# Designing a nanobody against RimI

The target is ribosomal protein S18 acetylase RimI from a Clostridiales bacterium.

Target sequence: MEEKFICKIASPEEMDRKWDYEIESNPSDRDNWITWKAEAISGRLSGVSLPYYGILDGNIICEATAFIRQDLLPDCRDVMDEHTAYLGAFRTVEAWRGRGYFSRLFSFMLEDLKQRGFTKFLLGVEPEETVNQSIYAHWGFTELVKSGTNTYPDGTVIRVDYYLKQ

Starting nanobody, numbered sequentially along the chain: QVQLQESGGGLVQAGGSLRLSCAGSGRFSDSYTAAWFRQAPGKEREFVSSINPDGAYTVYRDSVKGRFTIARDNAANAVYLQMNSLKPEDTAVYYCAARRLFKRDLYWGQGTQVTVSS

The two are predicted to dock like this:
Amino acid sequence: MEEKFICKIASPEEMDRKWDYEIESNPSDRDNWITWKAEAISGRLSGVSLPYYGILDGNIICEATAFIRQDLLPDCRDVMDEHTAYLGAFRTVEAWRGRGYFSRLFSFMLEDLKQRGFTKFLLGVEPEETVNQSIYAHWGFTELVKSGTNTYPDGTVIRVDYYLKQ
Amino acid sequence: QVQLQESGGGLVQAGGSLRLSCAGSGRFSDSYTAAWFRQAPGKEREFVSSINPDGAYTVYRDSVKGRFTIARDNAANAVYLQMNSLKPEDTAVYYCAARRLFKRDLYWGQGTQVTVSS
């Protein structure tokens, strides 16, 4: 039987459903997820971001977001131009990980972004994310263009490396 | 990183107005989604409003729409909550919160008390 996997830019209704699921699934961090939902939906509506969803048989199983307002990205705007999109908010539902669905979504996103005039793609990775770093390198994110830091609410400071794909 | 400090709380009669302020450190004004939450005694903290980094888009909980207005002044590195037509059920500690685009965590102020008497 042919699988019914669809890649698309998320509608506000799809985002409302997906983010409500995240809020309910993360009760110990609920207020952060509520604020993140408000941020994500406003970004979609105001043109700050383009959220891409992978939908399998009507279920949202993976996502990726392109952030396209470089002026709102102070940590990396000095290595971006108007043709550079920052890619983040990557998630795959655990039951569907490792089956190639996210890679299909990622390819759809890059192709859509290229049609919108983006020619360069940037993402950040922390050093402990060694599996993710290997995956991103396989996808062509091999040029380290900047290193910076993330400071967490508990005061912990972690290095972040920004990689470019052209 | 951002540090947040609320001010402007106090005691006010029902039907009155208050304006809360949230002063931020660093680059609060150009890369953070700002939000207001409130917590009444014995209740869970609840979302009140948020505003995107450039101020162009706002979200409100239904019970405050038309009465509360969130705004930001990025030159002043500040976010405001104008609260009009206050009701006793608006009594709570109000917290300013912020999250940075692409980052995983929410940063909190210490809160400011709003008390609305009947």
């Amino acid at each position: 039987m042919e699988e019914k996997f669809i890649c698309k830019i998320a509608s506000p209704e799809e985002m409302d459903r997906k983010w409500d699921y995240e809020i309910e699934s993360n009760p110990s961090d609920r207020d952060n997820w509520i604020t993140w939902k408000a941020e994500a939906i406003s970004g979609r509506l105001s043109g700050v971001s383009l959220p891409y969803y992978g939908i399998l048989d009507g279920n949202i199983i993976c996502e990726a977001t392109a952030f396209i307002r470089q002026d709102l990205l102070p940590d990396c705007r000095d290595v971006m131009d108007e043709h550079t999109a920052y890619l983040g908010a990557f998630r795959t539902v655990e039951a569907w990980r490792g089956r190639g669905y996210f890679s299909r979504l990622f390819s759809f996103m890059l192709e859509d972004l290229k049609q919108r005039g983006f020619t360069k793609f940037l993402l950040g990775v922390e050093p402990e994310e060694t599996v993710n770093q290997s995956i991103y390198a396989h996808w062509g994110f091999t040029e380290l263009v900047k290193s910076g830091t993330n400071t967490y609410p508990d005061g912990t400071v972690i290095r972040v490396d920004y990689y470019l794909k052209q | 990183q951002v540090q947040l400090q609320e001010s402007g709380g106090g005691l006010v009669q029902a039907g009155g107005s208050l304006r809360l302020s949230c002063a931020g450190s660093g680059r609060f004004s150009d890369s953070y989604t700002a939000a207001w939450f409130r917590q009444a005694p014995g209740k869970e903290r609840e979302f009140v409003s948020s505003i995107n980094p450039d101020g162009a888009y706002t979200v409100y909980r239904d019970s405050v729409k038309g009465r509360f207005t969130i705004a930001r002044d990025n030159a002043a590195n500040a976010v405001y909550l104008q609260m009009n037509s206050l009701k006793p059920e608006d009594t709570a500690v109000y917290y300013c919160a912020a999250r940075r685009l692409f980052k995983r965590d929410l940063y909190w102020g210490q809160g400011t008390q709003v008390t609305v008497s009947s």

Every structure and outcome here is computed rather than measured, with effects on binding inferred from how modelled complexes score.

## CDR3 and the target's E39, L73 and D75

We begin with L101R, in the binder's CDR3, where the leucine rests against the target's E39, L72 and L73. The design ranks far worse than the start. The arginine only grazes the two target leucines, and the binder's K103 loses its salt bridge to the target's D75. A charged side chain probably suits this largely greasy patch poorly.

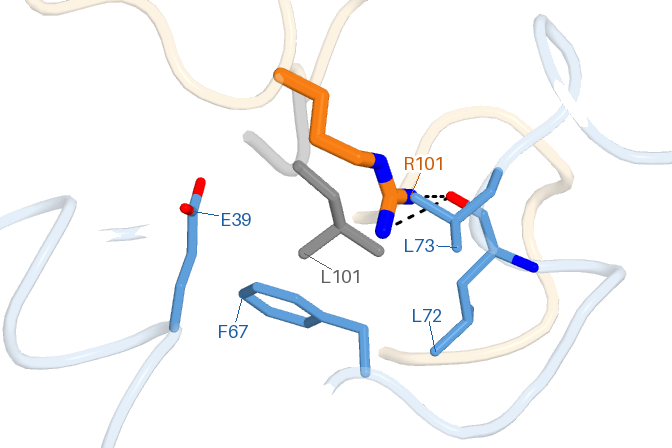
L101R beside the target's E39, F67, L72 and L73, with the old side chain gray, the new one orange and target residues blue. The close-ups each come from a single predicted structure, whose polar contacts are dashed; the description keeps to bonds found in a majority of the models.

Back on the starting design, we try R100F+L106E. The arginine forms a salt bridge with the target's D75, and the leucine lies against its D31, N32 and T35. The pair is predicted to be strongly deleterious. The model cannot place the binder reliably, so we have no new contacts to read. A glutamate beside the target's D31 may be repelled, but we cannot separate the two substitutions.

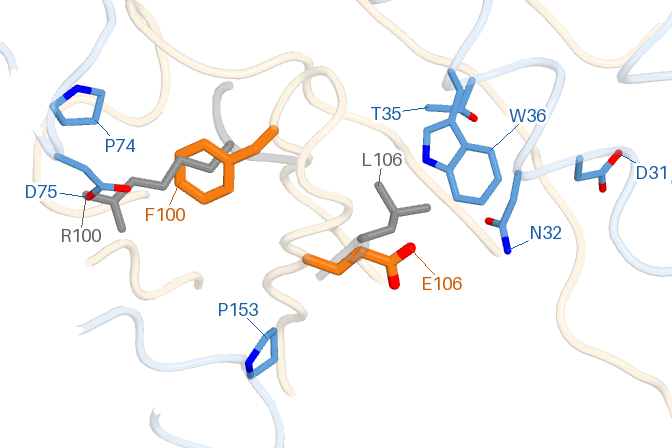
R100F+L106E with the target's D31, N32, T35, W36, P74, D75 and P153.

## CDR2 and the target's R69 and L72

Next comes P53W+A56G. The proline touches the target's L72, while the alanine has no lasting contact. This design ranks better and becomes the best design so far. The tryptophan reaches the target's R69 as well as L72, and the glycine makes no steady contact. The binder's Y32 also gains contact with the target's E39 and a hydrogen bond to its S42. A broad ring plausibly covers this surface better, though the glycine could contribute by loosening the loop.

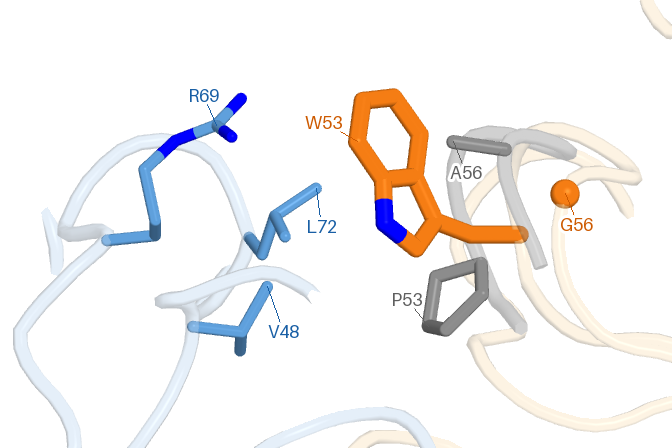
P53W+A56G with the target's V48, R69 and L72.

## CDR1 and CDR3 along the target's helices and loops

R27L+R100F replaces two binder arginines: R27 just brushes the target's D75, and R100 pairs with it while touching P74. Against the best design so far, the result ranks far worse. The leucine finds no stable partner, and the phenylalanine only skims the target's E39. Removing both positive charges near an aspartate may be costly, though neither substitution is isolated.

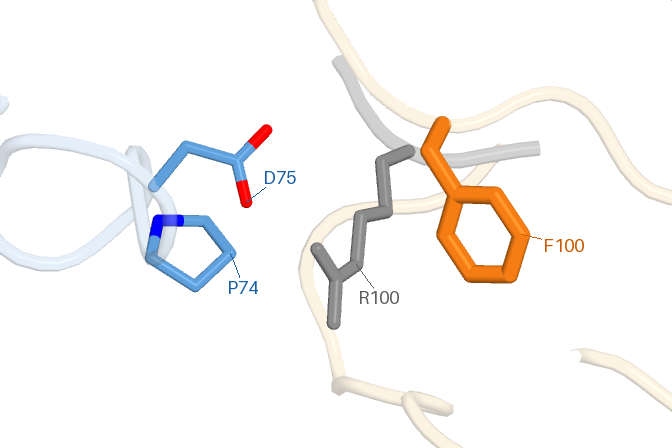
R100F with the target's P74 and D75.

Now consider R99L+D105M. The binder's R99 hydrogen-bonds to the target's T35, leans on W36 and forms a salt bridge with E39, while the binder's D105 touches the target's P153. The predicted effect is strongly deleterious. The leucine keeps the same neighbors without the polar bonds, and the methionine adds contact with the target's Y152. Extra nonpolar contact may not repay those lost bonds.

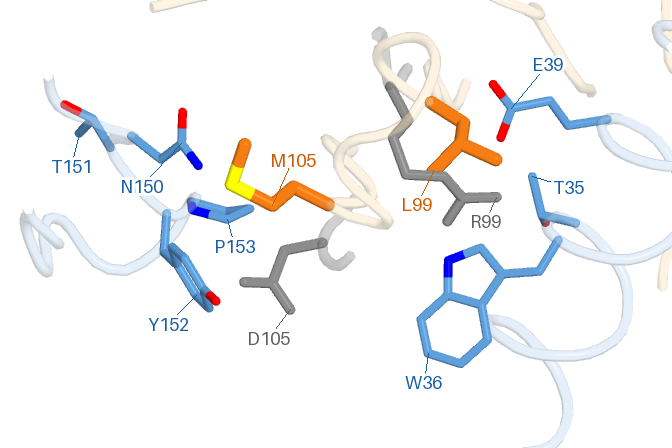
R99L+D105M with the target's T35, W36, E39, N150, T151, Y152 and P153.

In Y32F+L101F, the tyrosine starts out against the target's E39, V48 and L72, hydrogen-bonded to S42, and the leucine against its E39, F67 and L73. The ranking hardly moves, so we keep the best design so far. The binder's F32 loses steady contact, but its F101 meets the target's E39, F67 and L72, and its W53 spreads onto the target's S42 and V48. Position 101 seems to tolerate another hydrophobic residue, and gains may be offsetting losses.

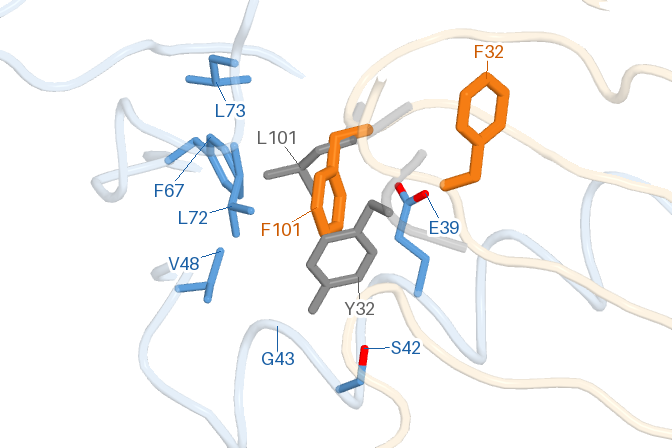
Y32F+L101F with the target's E39, S42, G43, V48, F67, L72 and L73.

The single substitution R104N shortens a CDR3 side chain that lies against the target's W36. It ranks far worse. The new residue makes a backbone hydrogen bond to the target's N32, while the binder's Y32 loses its hold on the target's E39 and S42. The long arginine may help seat the loops, although the contacts do not establish why it matters so much.

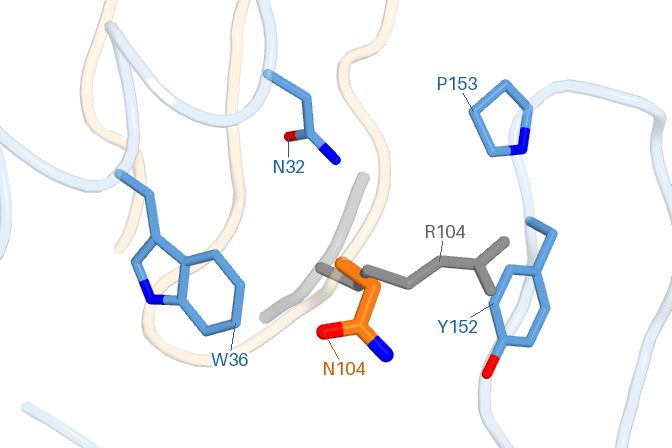
R104N with the target's N32, W36, Y152 and P153.

L101D+L106A changes two binder leucines, the first nestled against the target's E39, F67 and L73, the second against its D31 and T35. This step is predicted to be strongly deleterious. No trustworthy binding arrangement emerges. Aspartate would bring negative charge to a greasy patch bordered by the target's E39, and alanine would leave less surface to pack; either could be responsible.

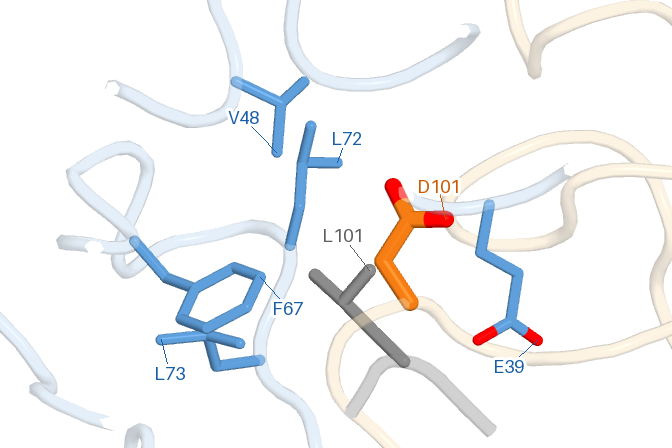
L101D with the target's E39, V48, F67, L72 and L73.

## The rim near the target's P74 and P153

We turn to S31M in CDR1, where the serine has no consistent contact with the target. The substitution is predicted to be beneficial, and we carry it forward in the best design so far. The methionine makes only glancing contact with the target's P74, too little to explain the gain.

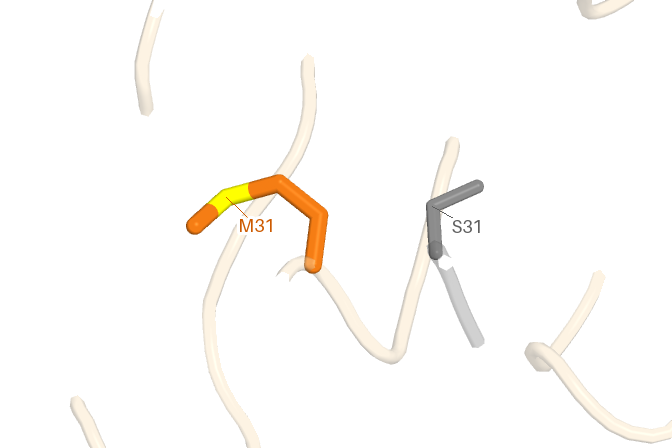
S31M, with no target residue close enough to be drawn.

With D30G+Y107N, we replace an aspartate uncomfortably near the target's like-charged D75, and a tyrosine that hydrogen-bonds to the target's T151 and Y152 and rests on Y152 and P153. The design ranks far worse. Neither new residue keeps a steady contact. Losing the aromatic ring likely outweighs any relief from repulsion, though the glycine may also unsettle CDR1.

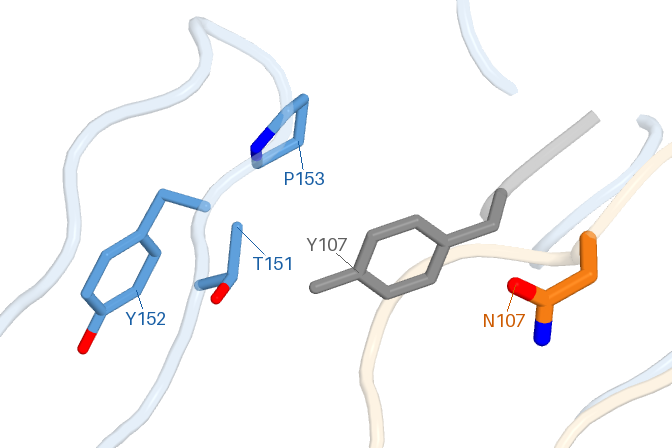
Y107N with the target's T151, Y152 and P153.

S29A removes a hydroxyl from a CDR1 residue that only brushes the target's P74. It is predicted to be neutral and is not kept. The alanine brushes the same proline, suggesting that the hydroxyl adds little.

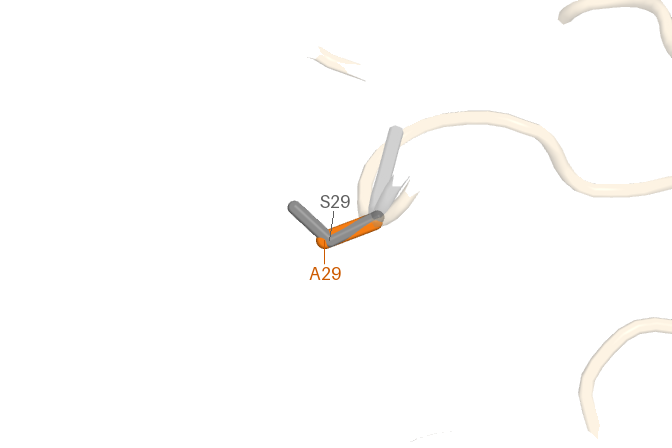
S29A, with no target residue close enough to be drawn.

## CDR2 and the target's S42 and L45

In D54L+Y57R, the aspartate sits against the target's L72, and the tyrosine against its S42 and L45. Together the substitutions rank far worse. The new leucine touches the target's R69 and L72, and the arginine keeps the tyrosine's neighbors, so the contacts alone do not account for the drop. Perhaps losing a negative charge and adding a positive one is unfavorable near the target's R69.

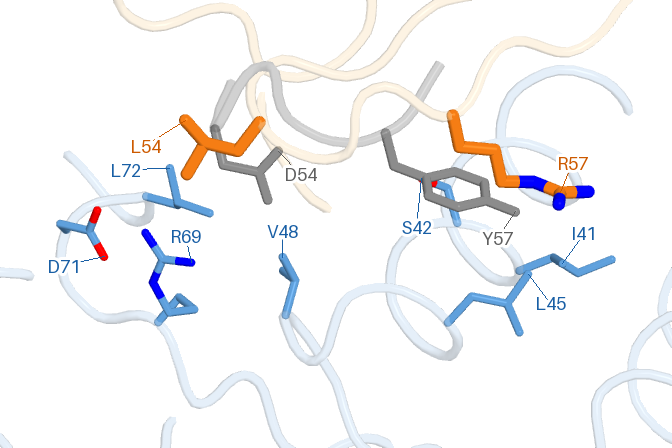
D54L+Y57R with the target's I41, S42, L45, V48, R69, D71 and L72.

## CDR3 and the target's W36, E39 and Y86

Our next step is R99N+F102A. The arginine lies along the target's T35 and W36 and pairs with E39, while the phenylalanine sits among its T65, F67 and Y86 through A89. The design ranks about level with the best design so far, which stays. The asparagine hydrogen-bonds to the target's E39, as does the alanine's backbone, and the alanine still touches the target's F67. Those bonds may compensate for the missing ring, but we have not tested its removal alone.

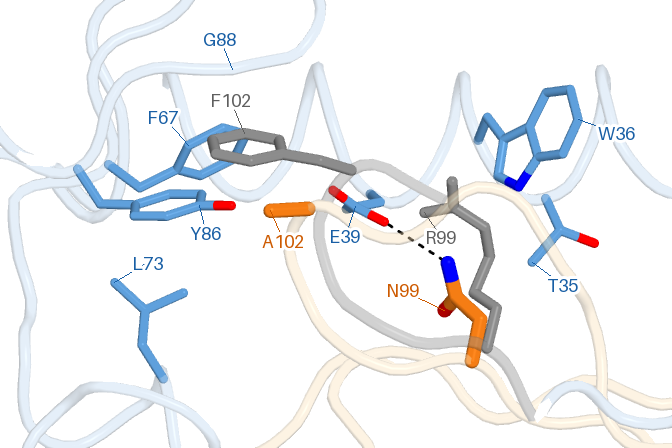
R99N+F102A with the target's T35, W36, E39, F67, L73, Y86 and G88.

R99Y changes that same arginine by itself, again starting from its contacts with the target's T35, W36 and E39. The prediction is strongly deleterious. The tyrosine hydrogen-bonds to the backbone of the target's T35 and touches E39, but has neither the salt bridge nor the W36 contact. Taken with the leucine and asparagine variants, this suggests a preference for a polar side chain without a bulky ring.

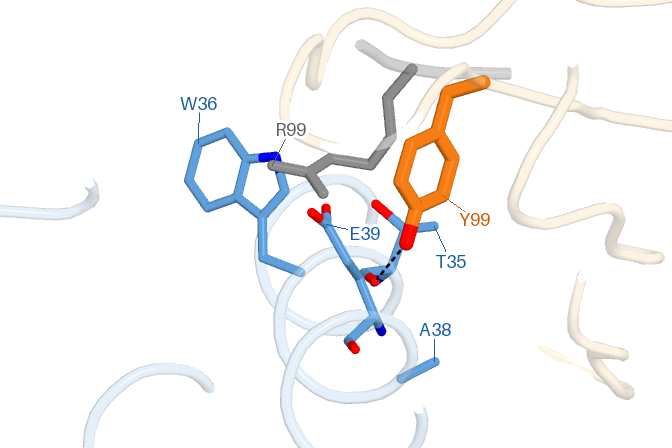
R99Y with the target's T35, W36, A38 and E39.

## CDR1 and CDR3 around the target's D75, Y152 and S42

Now take D30E+R100F. The aspartate lies near the target's negative D75, and the arginine forms a salt bridge with D75 and a hydrogen bond with the target's N150. This pair ranks better, giving us a new best design so far. The glutamate forms a salt bridge with the target's R77, and the phenylalanine settles against its P74. The longer acid plausibly trades repulsion for attraction. R100F also appeared in two steps that ranked far worse, so it may depend on its surroundings or merely be tolerated here.

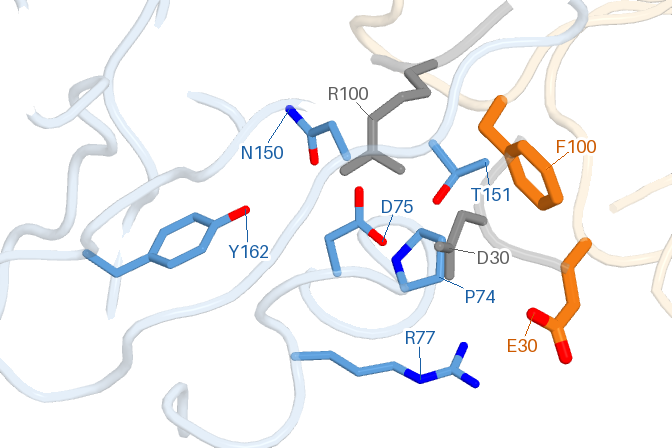
D30E+R100F with the target's P74, D75, R77, N150, T151 and Y162.

Y107W enlarges a binder ring that now rests on the target's P153. The predicted effect is neutral, and the tyrosine stays. The tryptophan covers the target's T151, Y152 and P153, while the binder's L101 loses touch with the target's V48. Either aromatic ring seems adequate here, and wider coverage brings no evident gain.

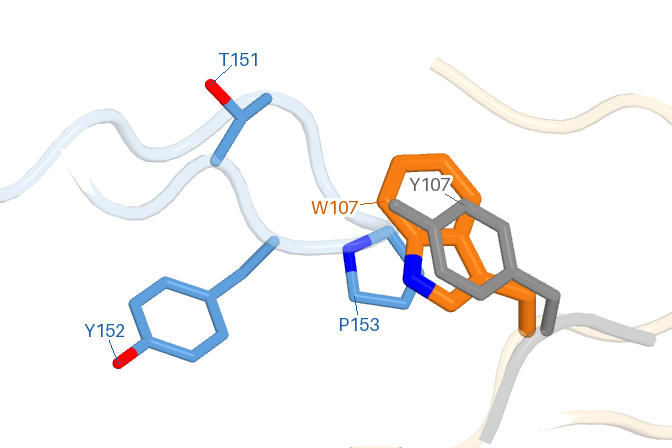
Y107W with the target's T151, Y152 and P153.

In Y32F+N52S, the tyrosine touches the target's E39, V48 and L72 and hydrogen-bonds to S42 and the backbone of G43. The asparagine also contacts the target's S42. The design ranks worse and is set aside. The phenylalanine stays against the target's E39 and V48 without the hydrogen bonds, and the serine scarcely reaches S42. A looser hold around that residue may be the cost, but Y32F was part of a neutral pair earlier, so we cannot blame the hydroxyl alone.

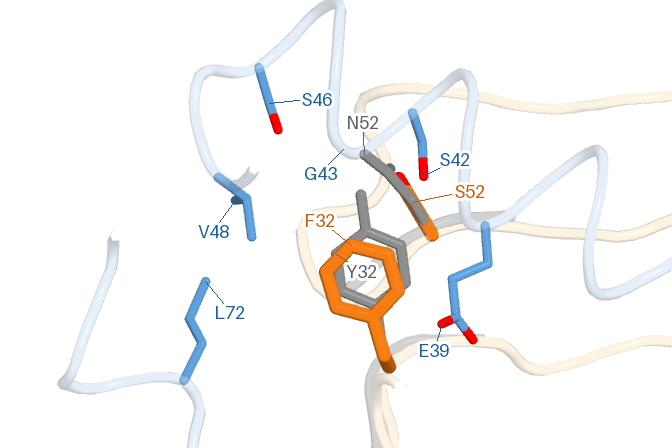
Y32F+N52S with the target's E39, S42, G43, S46, V48 and L72.

## What the target wants from a binder

The best design overall carries D30E+S31M+P53W+A56G+R100F. It ranks far better than the start, and its interface is predicted with confidence.

Final sequence: QVQLQESGGGLVQAGGSLRLSCAGSGRFSEMYTAAWFRQAPGKEREFVSSINWDGGYTVYRDSVKGRFTIARDNAANAVYLQMNSLKPEDTAVYYCAARFLFKRDLYWGQGTQVTVSS

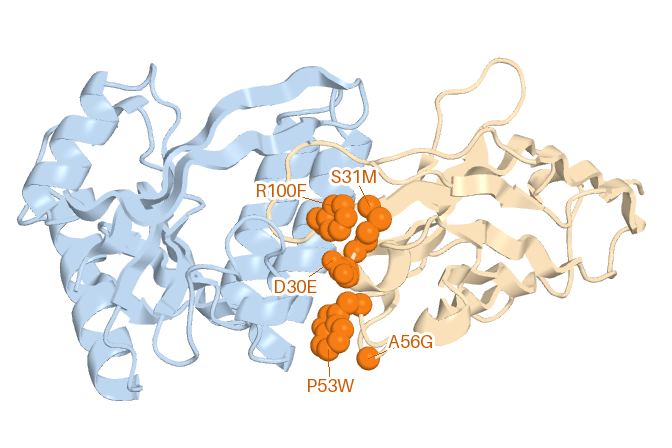
The final complex, with the target pale blue, the binder pale orange and side chains that differ from the start as orange spheres.

In these models, CDR3 carries much of the interface. The predictions favor a hydrophobic residue at binder position 101, against the target's V48, F67, L72 and L73. They favor a polar side chain at 99, beside the target's T35 and E39, arginine over asparagine at 104, and an aromatic ring at 107, over the target's P153. The binder's F102 sits against the target's F67 and Y86, although alanine is tolerated there alongside R99N.

Around this center, the favored design places the binder's W53 against the target's R69 and L72, its Y32, N52 and Y57 around the target's S42, and its F100 on the target's P74. Its E30, K103 and framework R45 pair with the target's R77, D75 and D31, respectively. Methionine is favored at binder position 31, for reasons the contacts leave unclear.

The predictions argue against charge at binder position 101 and tyrosine at 99. With less certainty, because they come in pairs, they also disfavor leucine at 99, replacing L106 with glutamate or alanine, removing the ring at 107, and combining D54L with Y57R.